Target, a DUF1797 domain-containing protein from an unclassified Lactobacillus: MKSELEGIIKRLIAMQDGSGDIKSRHFEKDGKDLAKVTYDEDNKIFQVDEIVSGESYKFDNIDLVAIEIYDILGA

Starting binder, a nanobody (VHH): EVQLVESGGGLVQAGGSLRLSCVASGITISDHLLAWYRQPPGNERDWVATIRFDLTSAADSVKGRFTVSRDNAKNTLYLQMNSLEPEDTATYYCWDKKARIWGQGTLVTVSS

Modelled complex:
């Protein structure tokens, strides 16, 4: 049994620990790109771009980012 | 009918405090992502703070001064605003991401 939320959190943590420039990751379901997450290391802020709606959200709280990605993927 | 209704706005002197309320009706907001935005006169609507469960996030311009909270028993979102500055003058809106609805806003005016 795998936790989807655990997987999302691990990927977000890897973005924080990554070397180099601002990194982005795409979250997909059934071959569809649903969310793009960008981490700004200088300001320690995640930005979530919801692909279908075109809306963007900023969070300085990784748990909030993870929950929102989980909802986007499960909707 | 699903509604969000803001209240608590008014005229306050710089350095003062206000507590805004956003009461939801027609929906239960306890597990929703909820946010406060504000629209200064003649400007675009800006994000202020977000809450879901006990997790919060806030814009840099208000960190340490504004606190978002909720009371599930009252189906209400709050924004405690301390150390108000004239630049905080705006109409403040609550927003429910899941329901995709906005309140009608409450005006906050901070005089110097």
């Amino acid at each position: 049994m795998k936790s989807e939320l655990e997987g999302i959190i691990k990927r977000l943590i890897a973005m924080q620990d990554g070397s180099g420039d601002i990194k982005s990751r795409h979250f997909e379901k059934d071959g569809k790109d649903l969310a793009k997450v960008t981490y700004d290391e200088d300001n320690k802020i995640f930005q979530v771009d919801e692909i279908v709606s075109g809306e963007s959200y900023k969070f300085d709280n990784i748990d909030l980012v993870a929950i929102e990605i989980y909802d986007i993927l499960g909707a | 009918e699903v509604q969000l209704v803001e209240s608590g706005g008014g005229l306050v002197q710089a350095g003062g405090s206000l507590r805004l309320s956003c009461v939801a009706s027609g929906i239960t907001i306890s597990d929703h992502l909820l946010a406060w935005y504000r629209q200064p006169p003649g400007n675009e609507r800006d994000w202020v703070a977000t809450i879901r469960f006990d997790l919060t996030s806030a814009a840099d311009s208000v960190k340490g001064r504004f606190t978002v909270s909720r009371d599930n028993a009252k189906n209400t979102l709050y924004l405690q605003m301390n150390s108000l500055e004239p630049e905080d003058t705006a109409t403040y809106y609550c927003w429910d991401k899941k329901a995709r609805i906005w309140g009608q806003g409450t005006l906050v005016t901070v005089s110097s």

The site on the target combined a helical face (Asp63, Leu64, Ile67, Glu68, Asp71, Ile72), neighbouring strands (including Ile45, Glu50, Glu55, Tyr57, Lys58 and Phe59) and a loop at Asp60 and Asn61. It offered aromatic and aliphatic side chains among many acidic ones.

All structures and binding changes here were computed, and none was measured. Numbering runs sequentially along each chain and follows no antibody scheme.

## Trial 1: L55P

The first swap replaced Leu55 in the binder's CDR2 with proline. The starting design could not be placed reliably on the target, so the leucine had no assignable partners. The variant's predicted affinity sank below that of the start. Its placement was also uncertain, leaving no contacts to explain the drop, and the swap was discarded.

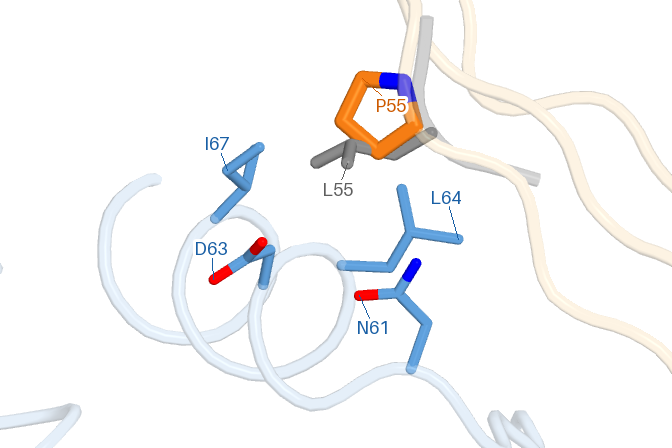
L55P near target Asn61, Asp63, Leu64 and Ile67, with the old side chain gray, the new one orange and target residues blue. In every panel, a dashed line is a polar contact in that particular model; the text goes by what most predictions agree on, which may be fewer bonds.

## Trial 2: T50P

Binder Thr50 in CDR2, likewise without assignable partners, became proline. Against the starting design, the predicted binding advantage went to the variant. The complex now had a credible arrangement, with Pro50 resting against target Phe59. Proline's nonpolar ring may suit that aromatic surface better than a hydroxyl does, and its rigidity may steady the start of CDR2. This became the best design so far.

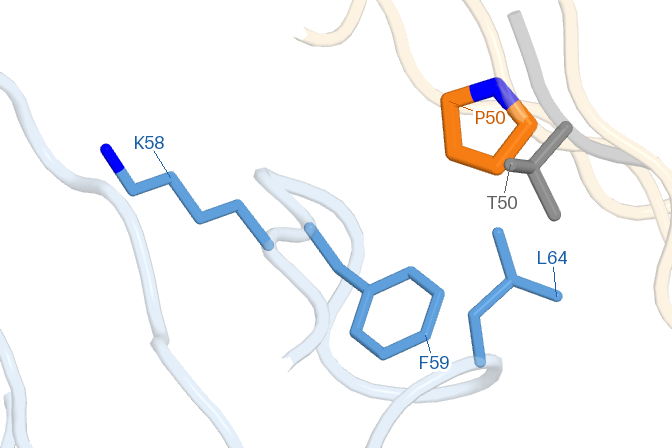
T50P with target Lys58, Phe59 and Leu64.

## Trial 3: L33F

Binder Leu33 in CDR1, which lay against target Phe59 and Glu68, became phenylalanine. The computed binding verdict was unfavorable compared with the best design so far. The variant had no dependable placement, perhaps because the larger ring did not fit the leucine's space. Leu33 stayed.

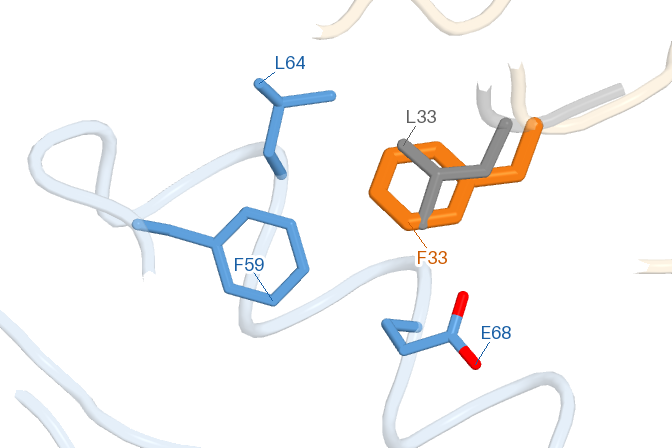
L33F with target Phe59, Leu64 and Glu68.

## Trial 4: K97R

Arginine replaced binder Lys97 in CDR3, which formed salt bridges with target Glu50 and Glu68 and leaned on target Tyr57. Predicted affinity fell below that of the best design so far, and no new contacts could be trusted. Since the charge was preserved, lysine's slimmer shape probably mattered in this spot. Lys97 was kept.

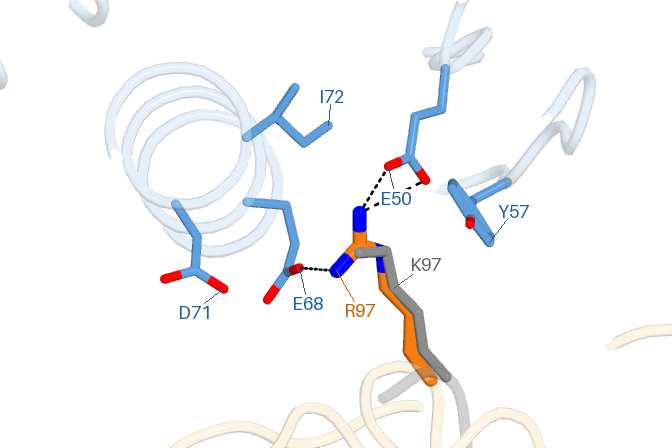
K97R with target Glu50, Tyr57, Glu68, Asp71 and Ile72.

## Trial 5: I51Y and A58N

In the binder's CDR2, Ile51 became tyrosine and Ala58 became asparagine. They had only grazed target Leu64 and Asp60, respectively. The best design so far held a large advantage in predicted binding. The variant's position on the target was unresolved, and both swaps were dropped. Such light contacts hardly explain the loss; either larger side chain might have disturbed the loop.

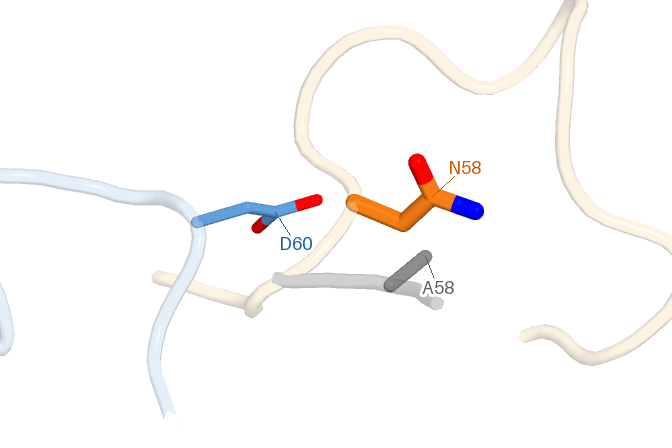
A58N beside target Asp60.

## Trial 6: L55K

Binder Leu55, now seated against target Asp63 and Leu64, became lysine. The verdict on modelled binding was unfavorable, so the leucine remained. No reliable complex emerged, despite the chance of pairing with target Asp63. A branched, nonpolar contact with the helix was possibly worth more than an added charge.

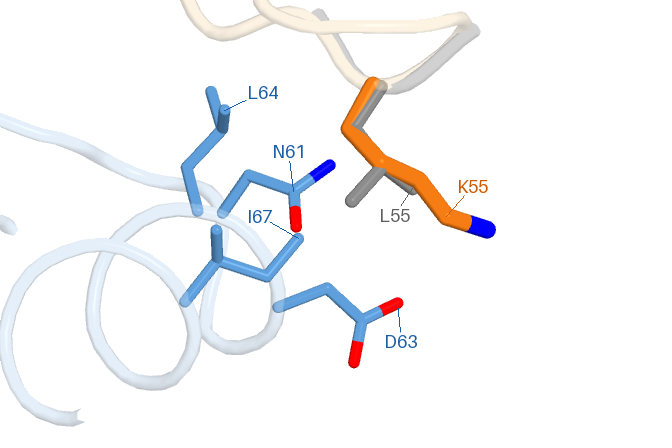
L55K with target Asn61, Asp63, Leu64 and Ile67.

## Trial 7: W95R

Binder Trp95 in CDR3, which rested on target Tyr57, became arginine. The variant's expected affinity stayed about level with the best design so far. Arg95 formed a salt bridge with target Glu55 in place of the aromatic contact, suggesting a roughly even trade. With no clear gain, the swap was not carried forward.

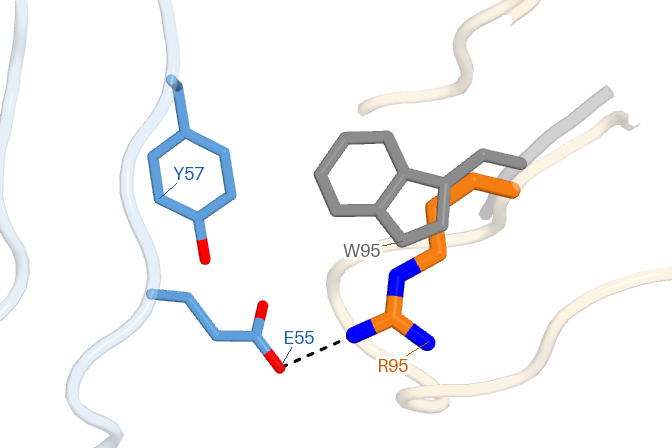
W95R with target Glu55 and Tyr57.

## Trial 8: R52S and T56I

In the binder's CDR2, Arg52 became serine and Thr56 became isoleucine. The arginine had lain along target Ile67 and formed salt bridges with target Glu68 and Asp71, while the threonine made a backbone hydrogen bond to target Asn61. Predicted binding favored the best design so far by a wide margin. The variant could not be positioned with confidence and was set aside. Serine is too short and lacks the charge to replace those salt bridges, a plausible cause, though T56I may have contributed.

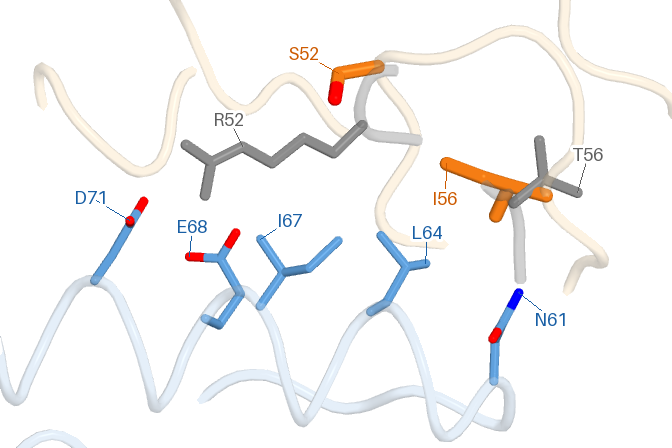
R52S and T56I, laid onto the earlier design's pose, with target Asn61, Leu64, Ile67, Glu68 and Asp71.

## Trial 9: L33Y and L55I

Binder Leu33, touching target Phe59 and Glu68, became tyrosine, and binder Leu55, touching target Asp63 and Leu64, became isoleucine. The computed binding verdict was strongly unfavorable, and neither swap was kept. No trustworthy interface remained. An aromatic ring may again have been too bulky at position 33, but its effect could not be separated from the altered branching at 55.

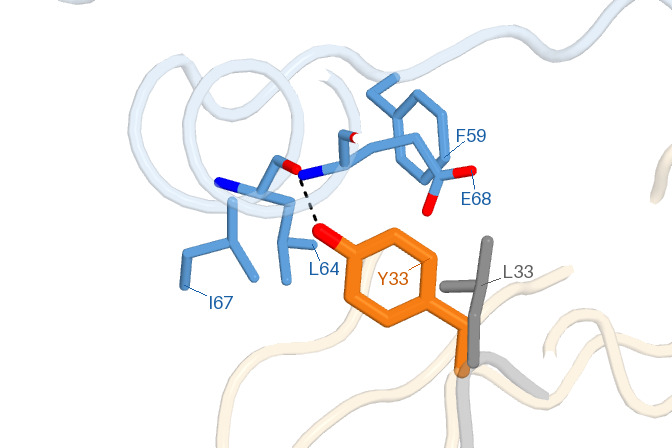
L33Y with target Phe59, Leu64, Ile67 and Glu68.

## Trial 10: L33S

Serine replaced binder Leu33 at its contact with target Phe59 and Glu68. Modelled affinity dropped below that of the best design so far, which was retained. The variant's orientation was uncertain. With both a small polar residue and a larger aromatic one faring worse, this position seemed to prefer a medium-sized hydrophobic side chain.

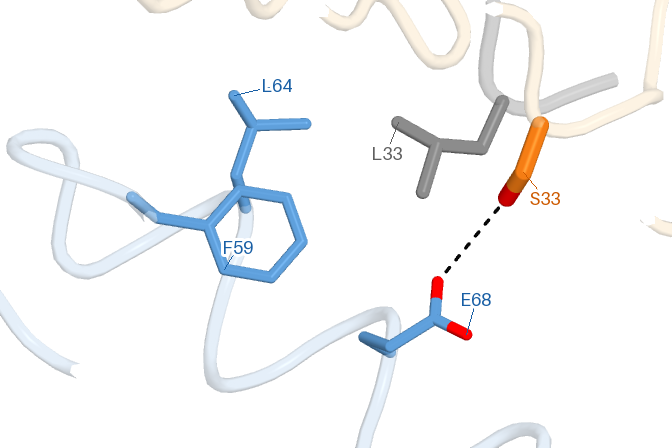
L33S with target Phe59, Leu64 and Glu68.

## Trial 11: F53Q and S57A

In the binder's CDR2, Phe53 became glutamine and Ser57 became alanine. The phenylalanine had touched target Ile67, and the serine had hydrogen-bonded to the backbone and side chain of target Asp60. In predicted binding, the advantage stayed with the best design so far. The variant lacked a convincing placement and was discarded. Loss of the hydrophobic contact, the hydrogen bonds or both could have been responsible.

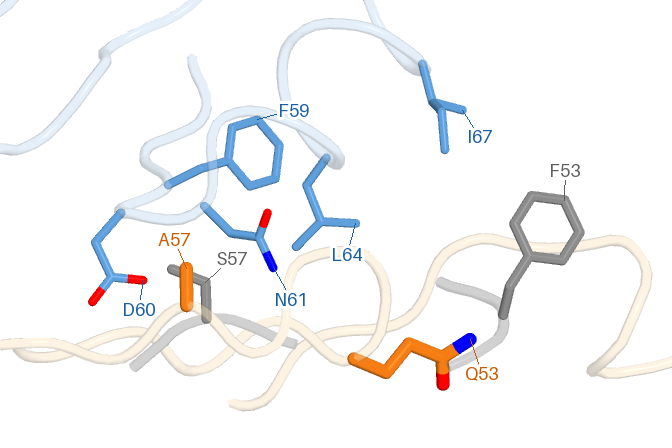
S57A and F53Q, laid onto the earlier design's pose, with target Phe59, Asp60, Asn61, Leu64 and Ile67.

## Trial 12: W95V

Valine took the place of binder Trp95, next to target Tyr57. The predicted binding verdict was unfavorable, and tryptophan stayed. The new contacts could not be assigned. Valine was probably too short either to cover target Tyr57 as tryptophan did or to find another partner as arginine had.

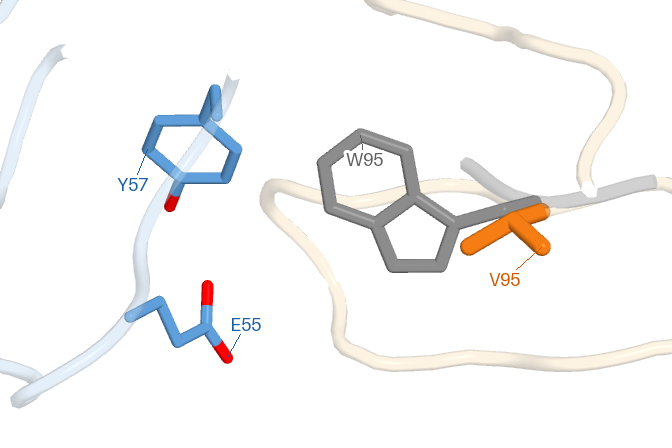
W95V, laid onto the earlier design's pose, with target Glu55 and Tyr57.

## Trial 13: K97H and R100K

In the binder's CDR3, Lys97 became histidine and Arg100 became lysine. Lys97 had paired with target Glu50 and Glu68 while touching target Tyr57, and Arg100 had formed a salt bridge with target Glu55. Predicted affinity sank far below that of the best design so far. No clear binding arrangement survived, and both swaps were rejected. Histidine, shorter and mostly neutral, would probably serve those glutamates poorly, although R100K may have shared the blame.

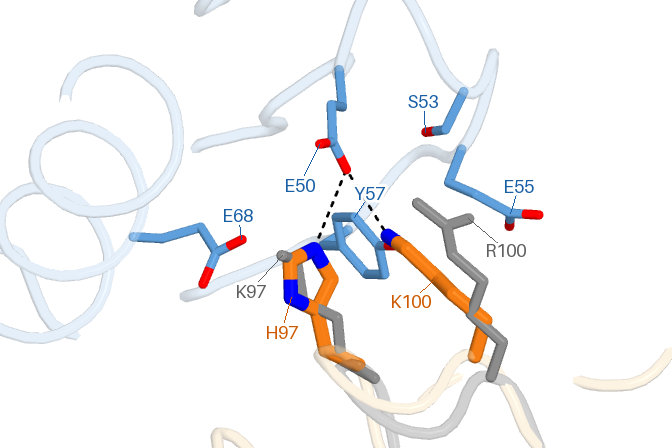
K97H and R100K with target Glu50, Ser53, Glu55, Tyr57 and Glu68.

## Trial 14: P50T and A99N

Binder Pro50, which sat against target Phe59, returned to threonine, while binder Ala99 in CDR3, which had no consistent target partner, became asparagine. The computed binding advantage went to the best design so far, and it stood unchanged. The variant, like the start, could not be placed reliably. That fit the benefit of proline in trial 2, though an effect of A99N could not be excluded.

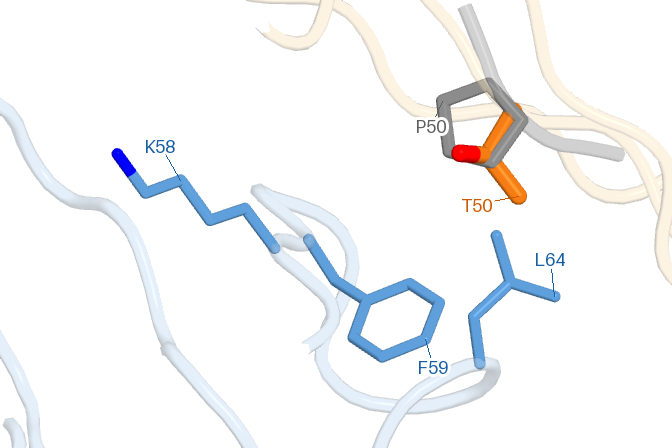
P50T with target Lys58, Phe59 and Leu64.

## Trial 15: F53V

Binder Phe53, in contact with target Ile67, became valine. The modelled binding verdict was strongly unfavorable, so phenylalanine was retained. The variant gave no dependable interface. Hydrophobicity alone was apparently insufficient, and the ring may have supplied reach or supported the loop. The contacts did not explain why this cost more than F53Q with S57A.

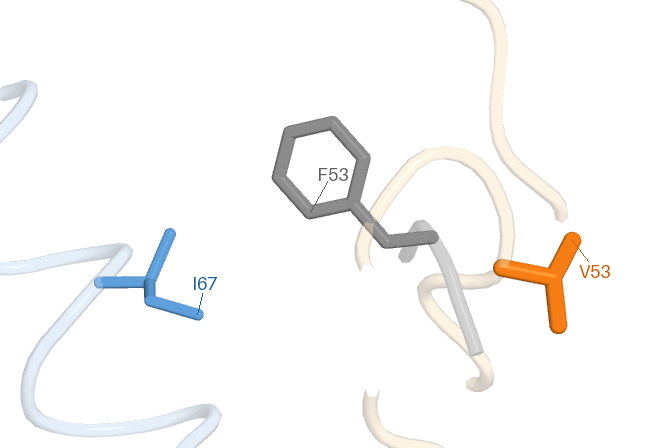
F53V beside target Ile67.

## Trial 16: R52K and R100H

Binder Arg52 became lysine and binder Arg100 became histidine. The former had touched target Ile67 and formed salt bridges with target Glu68 and Asp71; the latter had paired with target Glu55. The variant's predicted affinity rose above that of the best design so far, and both swaps were carried forward.

Lys52 kept the salt bridges, while His100 lay against target Glu55 and hydrogen-bonded to it. Elsewhere, binder Leu33, Trp47 and Lys97 gained close contact with target Tyr57, Asp60 and Glu68, respectively. The smaller side chains may have let the surfaces settle closer while preserving polar pairing, but neither swap could be credited alone.

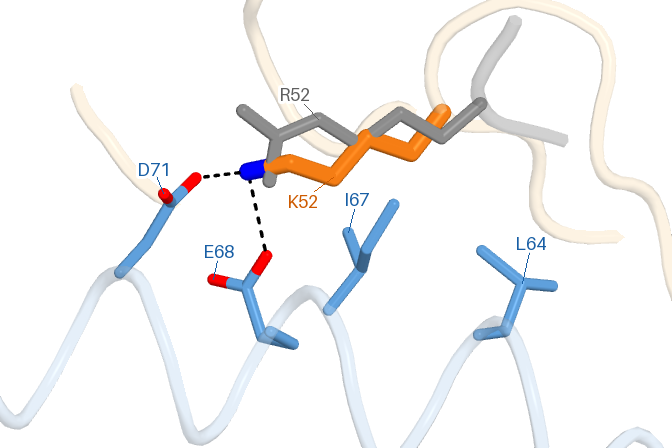
R52K with target Leu64, Ile67, Glu68 and Asp71.

## Trial 17: S57G

Glycine replaced binder Ser57, which hydrogen-bonded to the backbone and side chain of target Asp60. Against the best design so far, the predicted binding advantage went to the variant, and the swap was kept.

Gly57 only brushed target Asp60, Asn61 and Leu64. However, binder Ala58 gained a backbone hydrogen bond to target Asp60, and the binder's own Asp60 no longer sat close to that like-charged residue. Glycine's small size and backbone freedom may have allowed a better fit against the target loop, which the alanine in trial 11 might not have offered.

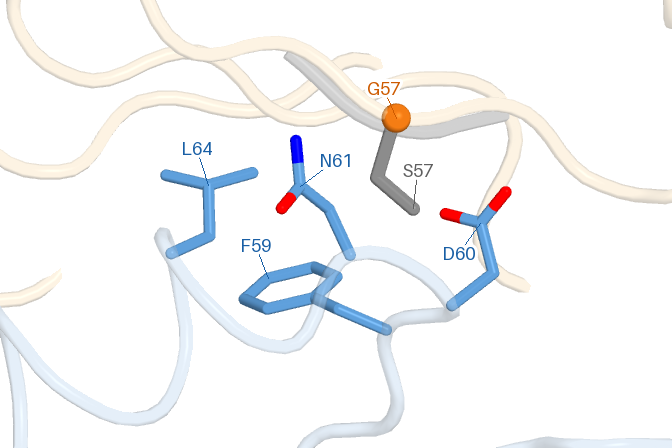
S57G with target Phe59, Asp60, Asn61 and Leu64.

## The final design

The best design overall carried T50P, R52K, S57G and R100H. Its predicted binding was far better than that of the start, and its interface was modelled with moderate confidence.

Final sequence: EVQLVESGGGLVQAGGSLRLSCVASGITISDHLLAWYRQPPGNERDWVAPIKFDLTGAADSVKGRFTVSRDNAKNTLYLQMNSLEPEDTATYYCWDKKAHIWGQGTLVTVSS

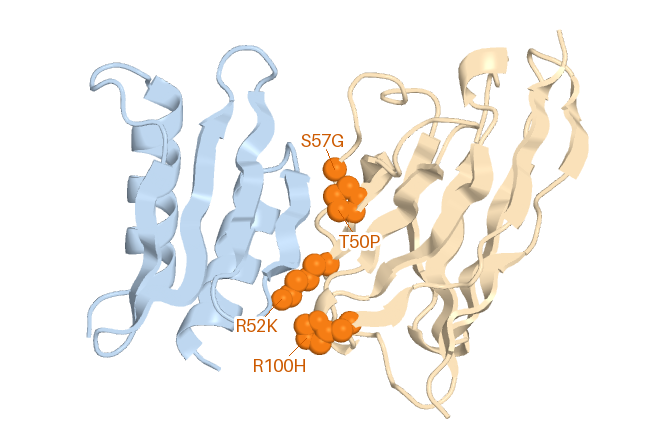
The whole final complex, with the target pale blue, the binder pale orange and side chains that differ from the start as orange spheres.

## What this target wants from a binder

The predictions favored closely fitted nonpolar contacts across target Tyr57, Phe59 and Leu64. The binder supplied these through medium-sized leucines at 33 and 55, a compact proline at 50 and tryptophan at 95, where arginine did about as well by apparently trading the contact for a salt bridge. Binder Phe53 was also preferred, although it was not among the final contacts.

Around that patch, the predictions favored slim positive side chains facing the acids: binder Lys52 for target Glu68 and Asp71, and binder Lys97 for target Glu50 and Glu68. At target Glu55, a hydrogen-bonding histidine at binder position 100 served well, though it was only tried together with Lys52.

Against the target loop, the favored arrangement had glycine at binder position 57, flanked by backbone hydrogen bonds from Thr56 to target Asn61 and from Ala58 to target Asp60. Untested binder framework residues also took part: Trp47 covered target Ile45, Lys58, Phe59 and Asp60, and Lys63 formed a salt bridge with target Asp60.

On the binder, the predictions argued against phenylalanine or serine at 33, valine at 53 or 95, proline or lysine at 55, and arginine at 97. Paired swaps that removed the charge at 52 or 97, enlarged 51 and 58, or combined Tyr33 with Ile55 fared especially poorly. Overall, the predictions favored side chains that matched this surface in size and shape as well as in charge or hydrophobicity.